# Designing a minibinder against RadC

The target is the DNA repair protein RadC from Pseudomonas, possibly a single domain of it: MNLSPSRISCTWPHVLARKRFCRGLPFTGISDVFVYLQTLIADYEYKVFSMIFLDSRHRSIAYRRLFTGTIDQVTVPPREIIKAALEHNAAAVILVHNHPSGDPEPSECDFGLTDELSSALNLVGIRTLDHIIVATEGCVSLAERGYFKSLSTG

The starting binder is: MSEEDERIIQKFAEELDLSDEELEELREFAERDQEEFRNMNAAFELLSPDMDPTMKKGFKRRLLYIIRQ

The two are predicted to dock like this:
């Protein structure tokens, strides 16, 4: 008796990509992250701030959506960022947020937020590796734009 | 070691329940890398108004990781 002759393969890319992040897989290429993040948050009509937590070998530990805001802004308290990173035992992080406009170009506020949160995380020796801005038209990596090279002390 | 550094060390020992061995490691760290030690105190001060037991545990784990680098 053939009770289940075919199984439709799961087409839940959010589930598969979440499992990849939750399994501690290393991030070796930024483009792997862009497609995943666009699937997750590009379509929101309001700002969502998230983080990718990484271990000392830069393997992903978790992805967390942490704050939501208005169309134009989200409030991101530095103490809550440090708390979340400590809770996940992170050695490094990637900052993430979307632009509901669909245009991923960074604003002055985005640079200021990056500086503020990176400085706070640095107090506990947690390195911010990138800030990725996600929109329907594409993604921008501040690290690829050279932003974090100017923040380096070495 | 300064009086301020000693006060910070005692605060960490009490709030994070450091063992005698962990306390000695902390004293050595404070002398070896004063800047990083003071950064950890700045983070503690930012968190401390409402440090629940989970946050203290996470902070202690991070502190010891940094000390033992």

Nothing here was measured in a laboratory; all structures and all effects on binding are computed predictions.

1. What happens with methionine in place of Glu36, in the binder's third helix? Predicted affinity rises sharply. The glutamate only grazes the target's Gly125, whereas the methionine rests against the target's Val124. A flexible, nonpolar side chain is plausibly a better neighbour for valine than a charged one. This variant becomes the working design.

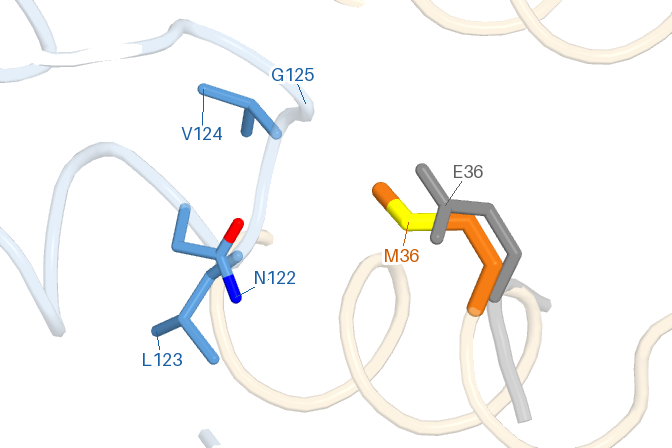
Methionine in place of Glu36 near target residues Asn122 to Gly125, with the old side chain gray, the new one orange and the target blue. Dashes in these pictures mark polar contacts in a single prediction; the text counts only contacts that most of the models share.

2. What about leucine in place of Asn39, a turn further along that helix? The variant ranks far lower and is dropped. Asn39 lies against the target's Leu123, so leucine might seem a natural partner, yet the binder no longer has a reliable modelled position on the target. The contacts do not explain why.

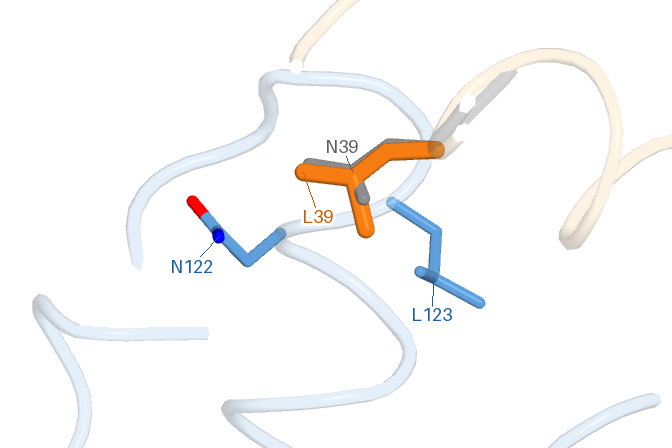
Leucine in place of Asn39, overlaid on the earlier pose beside the target's Asn122 and Leu123.

3. How does the binder fare with tyrosine in place of Asn41, glutamate in place of Ala42 and isoleucine in place of Leu46? Predicted binding is improved, and all three join the working design. Position 41 has no lasting contact before or after, and Glu42 leans on the target's Leu123 as alanine did. The clearest change is at 46: leucine only brushed the target's Arg79 and Ile82, while isoleucine packs against both and its backbone hydrogen-bonds to Arg79. That closer fit may explain the gain, though the replacements are not tested separately.

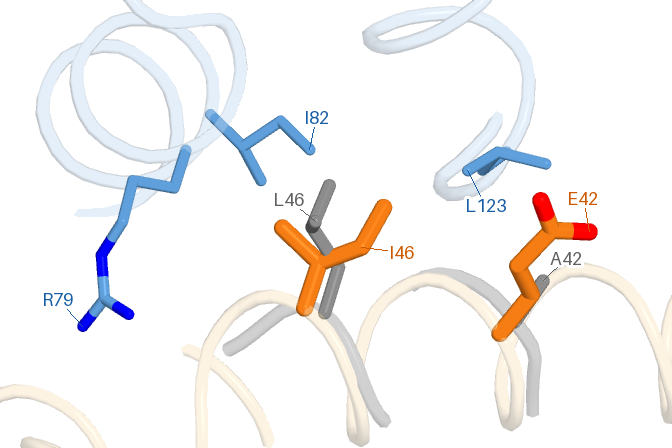
Isoleucine in place of Leu46 and glutamate in place of Ala42, with the target's Arg79, Ile82 and Leu123.

4. What follows from lysine in place of Glu42, methionine in place of Arg62 and leucine in place of Ile66? Predicted affinity falls steeply, so none is kept. No dependable complex emerges, leaving only the old contacts to reason from. Arg62, in the binder's fourth helix, lies on the target's Leu86 and hydrogen-bonds to the backbone of Val124 and Gly125, bonds that a methionine side chain cannot supply. Their loss is a likely cause, but the charge reversal beside the target's Leu123 or the change to Ile66, which skims Val124 and Gly125, could contribute.

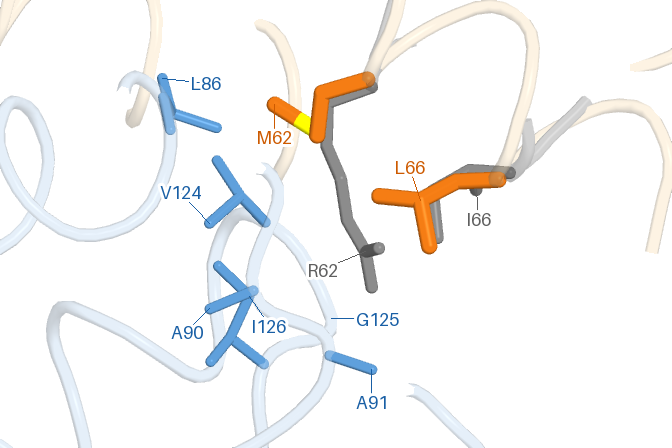
Methionine in place of Arg62 and leucine in place of Ile66, overlaid on the earlier pose near the target's Leu86, Ala90, Ala91 and Val124 to Ile126.

5. What does proline in place of Leu47 do, late in the binder's third helix? It is predicted to weaken binding greatly and is discarded. Leu47 nestles against the target's Arg79, Ile82 and Lys83, and its backbone hydrogen-bonds to Arg79. Proline has a shorter reach and tends to distort helices, either of which could explain why the variant finds no convincing placement.

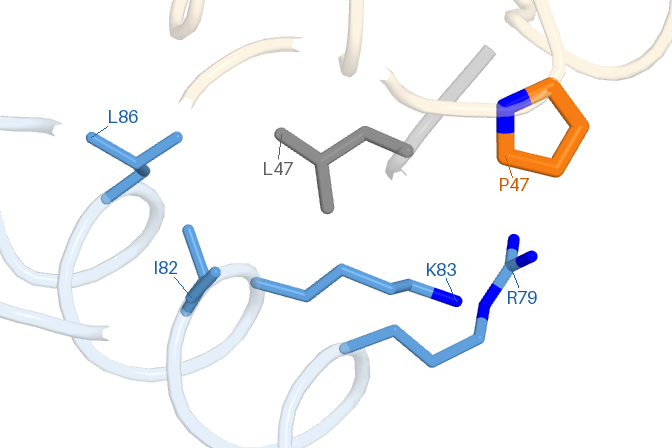
Proline in place of Leu47, overlaid on the earlier pose with the target's Arg79, Ile82, Lys83 and Leu86.

6. And next door, aspartate in place of Ile46? This ranks far lower, and isoleucine stays. A negative charge near the target's Arg79 sounds attractive, but Ile46 also covers the target's nonpolar Ile82. Aspartate is costly to shield from water and probably suits that spot poorly; the modelled docking becomes uncertain.

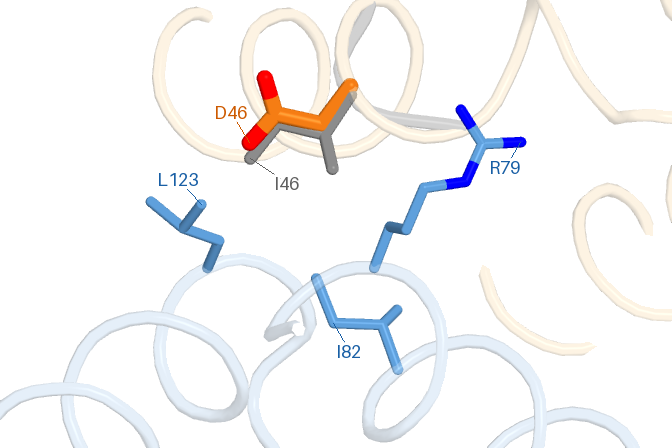
Aspartate in place of Ile46, overlaid on the earlier pose with the target's Arg79, Ile82 and Leu123.

7. What is the effect of leucine in place of Glu42? Predicted binding is reduced, so the working design keeps glutamate. Both side chains touch the target's Leu123, and the contacts offer no clear reason for the decline. Pairing leucine with leucine is no guarantee of a better interface.

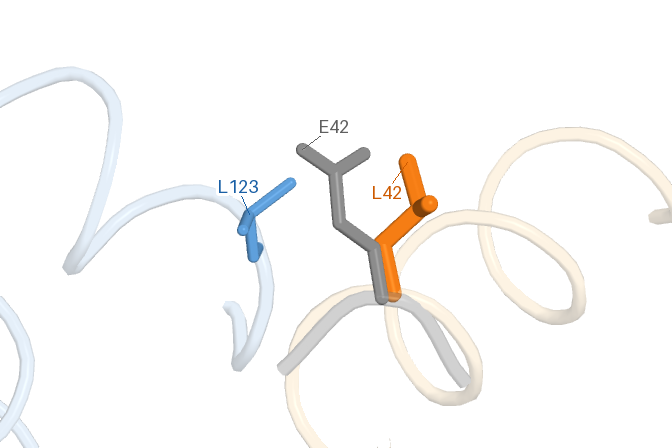
Leucine in place of Glu42, beside the target's Leu123.

8. Where do valine in place of Ile46, serine in place of Asp50 and lysine in place of Ile66 lead? Predicted affinity drops a long way, and the set is rejected. Valine offers less surface to the target's Arg79 and Ile82. Serine cannot make the salt bridge that Asp50, in the loop after the binder's third helix, forms with Arg79. Lysine brings a charge close to the target's Val124. With no trustworthy structure for the variant, any of these could be responsible.

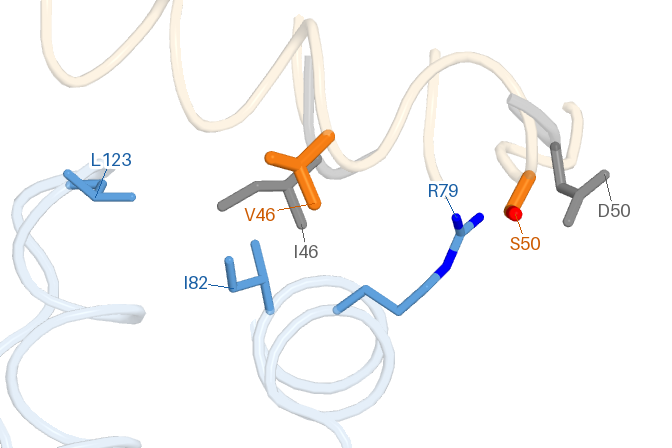
Valine in place of Ile46 and serine in place of Asp50, overlaid on the earlier pose with the target's Arg79, Ile82 and Leu123.

9. How about phenylalanine in place of Met40, aspartate in place of Pro49 and alanine in place of Gly58? The variant ranks higher and becomes the working design. Phe40 keeps methionine's contact with the target's Val124 and adds a hydrogen bond between its own backbone and that of the target's Leu123. Ala58 settles onto the target's Leu86, which glycine hardly reached, and alanine also favors helices. Asp49, like the proline, only skims the target's Arg79, but neighbouring Asp50 gains packing and a salt bridge with the target's Lys83, while coming near the like-charged Glu80. The credit cannot be divided among the three.

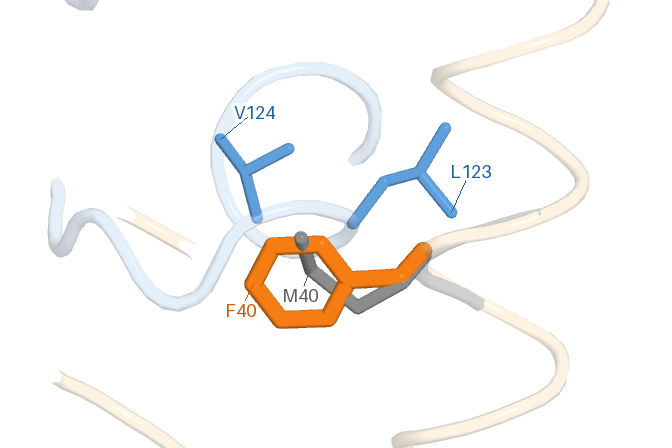
Phenylalanine in place of Met40, with the target's Leu123 and Val124.

10. What comes of glutamine in place of Asn39? Predicted binding is essentially unchanged, and asparagine is retained. The longer amide still rests on the target's Leu123. Elsewhere the binder's Arg62 loses a hydrogen bond that it makes to the backbone of the target's Ala90 in the working design, apparently at little cost.

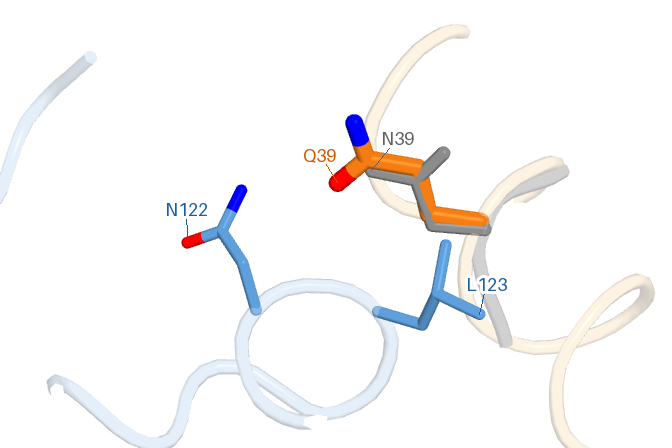
Glutamine in place of Asn39, beside the target's Asn122 and Leu123.

11. What if there is alanine in place of Glu42, as at the start? It ranks about level, and the working design stands. Alanine still touches the target's Leu123, although the binder's Asp50 loses its salt bridge to Lys83 and Arg62 its bond to Ala90. Glutamate therefore seems dispensable here, which suggests that the gain in trial 3 owed more to the other replacements.

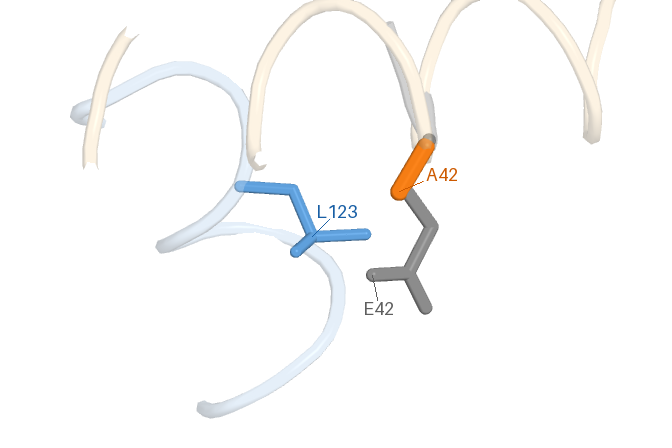
Alanine in place of Glu42, beside the target's Leu123.

12. What results from methionine in place of Asn39, arginine in place of Leu47 and serine in place of Asp49? Together they are predicted to weaken binding severely, and none is adopted. The complex cannot be modelled with confidence. Asn39 touches the target's Leu123 and Asp49 only fringes its Arg79, but Leu47 sits against Arg79, Ile82 and Lys83. Arginine there would put a positive charge among positive neighbours and remove a nonpolar partner for Ile82, making it the leading suspect.

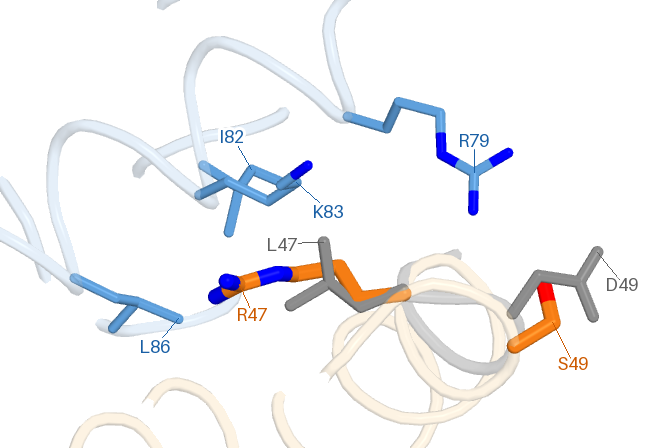
Arginine in place of Leu47 and serine in place of Asp49, overlaid on the earlier pose with the target's Arg79, Ile82, Lys83 and Leu86.

13. What does methionine in place of Asn39 do by itself? Predicted affinity holds about steady, and the replacement is not carried forward. Methionine contacts the target's Asn122 as well as Leu123, while the bond from the binder's Arg62 to Ala90 disappears. This points to the changes at 47 and 49 as the trouble in trial 12. It also suggests that leucine's problem in trial 2 was shape more than nonpolar character, though that was an earlier design.

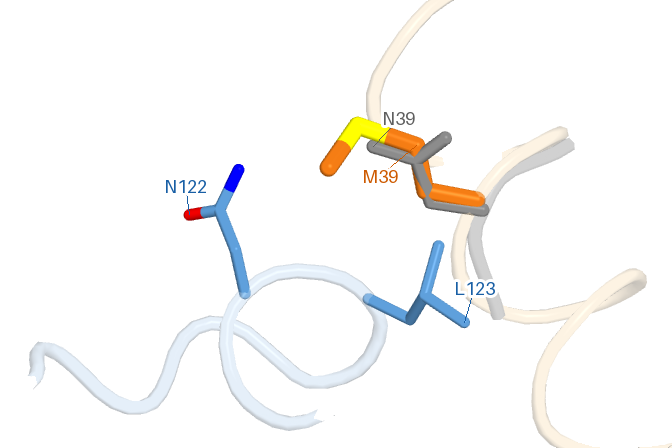
Methionine in place of Asn39, beside the target's Asn122 and Leu123.

14. How does the design respond to leucine in place of Glu4, arginine in place of Glu24 and arginine in place of Ser48? Its rank hardly moves, so they are left out. These positions, in the binder's first, second and third helices, have no persistent target contact with either old or new side chains, which probably explains the tolerance. The backbone bond from the binder's Phe40 to the target's Leu123 is lost without evident penalty.

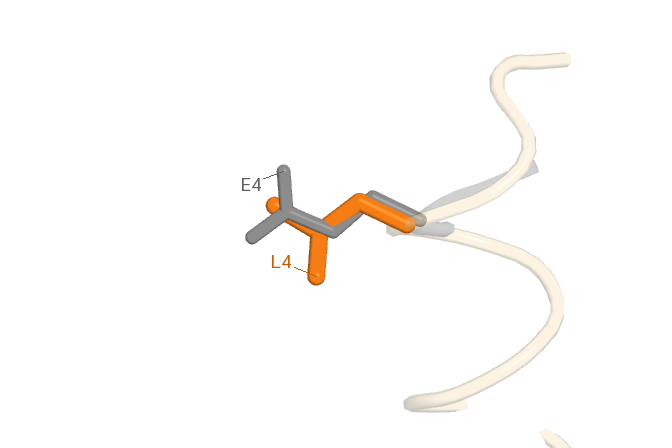
Leucine in place of Glu4, with no target residue near enough to be drawn.

15. What happens with asparagine in place of Leu47, phenylalanine in place of Asp50 and alanine in place of Arg62? Predicted binding is greatly reduced, and the working design is kept. The variant has no settled binding position. It gives up Leu47's nonpolar surface against the target's Ile82, Asp50's salt bridges to Arg79 and Lys83, and Arg62's hydrogen bonds to the backbone of Ala90, Val124 and Gly125. Each loss could matter, and this trial cannot separate them.

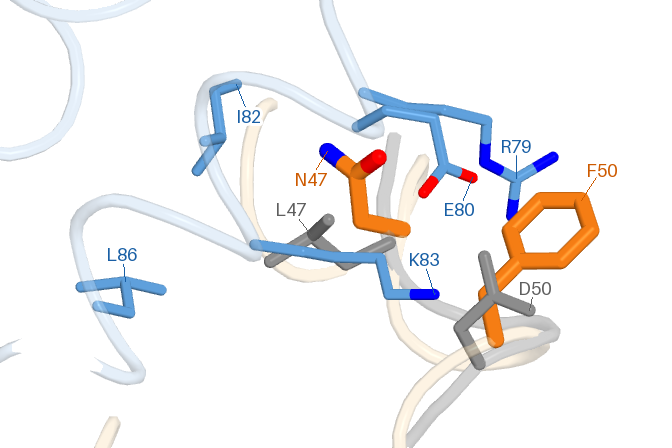
Asparagine in place of Leu47 and phenylalanine in place of Asp50, overlaid on the earlier pose with the target's Arg79, Glu80, Ile82, Lys83 and Leu86.

16. What about arginine in place of Glu24, glutamine in place of Met36 and tryptophan in place of Phe44? Predicted affinity stays much the same, and they are not taken up. Positions 24 and 44 remain without steady target contacts. Gln36 trades methionine's packing on the target's Val124 for a hydrogen bond to the backbone of Leu123, and the binder's Phe59 slips off Leu86. Since glutamine resembles glutamate without the charge, the gain in trial 1 may have come partly from removing that charge.

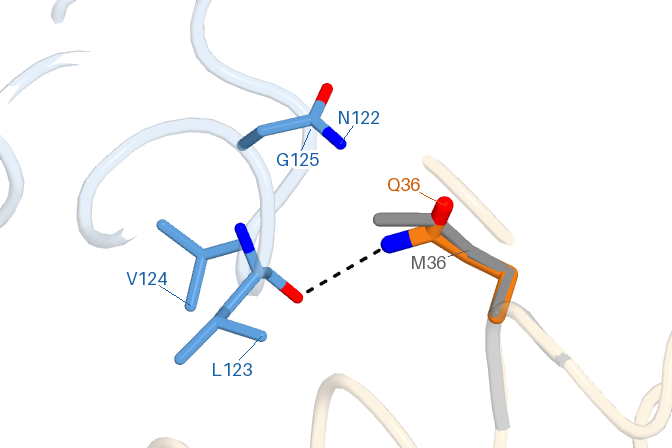
Glutamine in place of Met36, near target residues Asn122 to Gly125.

17. What is the outcome of tryptophan in place of Glu42, glutamate in place of Asp50 and leucine in place of Arg61? The variant ranks far lower and is set aside. Trp42 still touches the target's Leu123. Glu50 packs on the target's Arg79 and keeps that salt bridge, but loses Lys83 and remains near Glu80. Leu61, in the binder's fourth helix, scarcely reaches the target's Asn89, whereas arginine packed against it and hydrogen-bonded to both it and the backbone of Leu86. Phe40's backbone bond to Leu123 also goes. The Lys83 bridge and the Phe40 bond have each been lost before at little cost, so losing Arg61 or adding bulk at 42 seems the likelier cause, though neither is isolated.

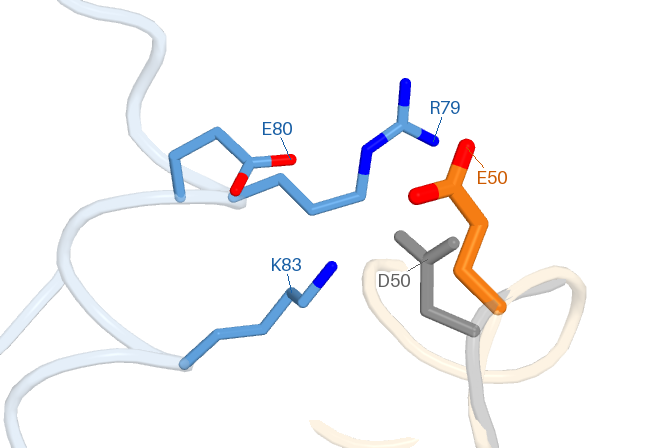
Glutamate in place of Asp50, with the target's Arg79, Glu80 and Lys83.

The best design overall is the one from trial 9. It ranks far higher than the start, has a confidently predicted interface, and carries the new residues Met36, Phe40, Tyr41, Glu42, Ile46, Asp49 and Ala58.

Its sequence is: MSEEDERIIQKFAEELDLSDEELEELREFAERDQEMFRNFYEAFEILSDDMDPTMKKAFKRRLLYIIRQ

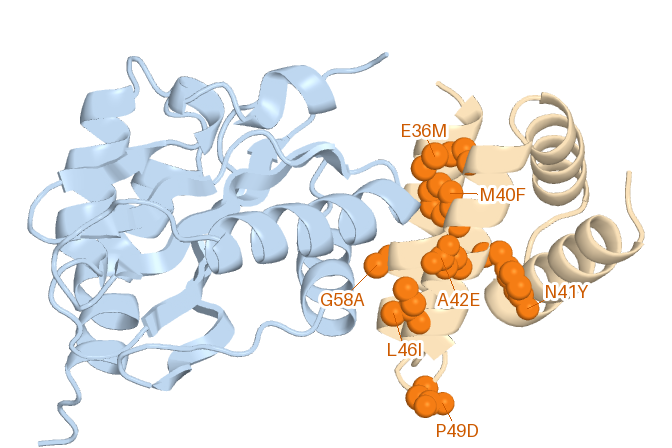
The final complex, with the target pale blue, the binder pale orange and the side chains that differ from the start as orange spheres.

So what does RadC want from a binder? At the target's Leu123 and Val124, the predictions favor an uncharged side chain at binder position 36, such as methionine or glutamine, and a large nonpolar one at 40, with Ala43 lying on Leu123. Position 39 accepts asparagine, glutamine or methionine, and 42 accepts alanine or glutamate. Leucine is disfavored at both.

Against the target's Arg79, Ile82 and Lys83, the predictions favor nonpolar Ile46 and Leu47, with Asp50 meeting the positive charges from the adjoining loop. Around the target's Leu86, the binder's Met55, Ala58 and Phe59 provide packing, while Arg61 and Arg62 hydrogen-bond to Asn89 and nearby target backbone. Asp50 and both arginines look worth keeping, although they were only ever replaced alongside other residues. The clearest things to avoid in this region are aspartate at 46 and proline at 47, and probably any polar or positive side chain at 47. Changes away from the interface, as at 4, 24, 44 and 48, appear to do little for predicted binding.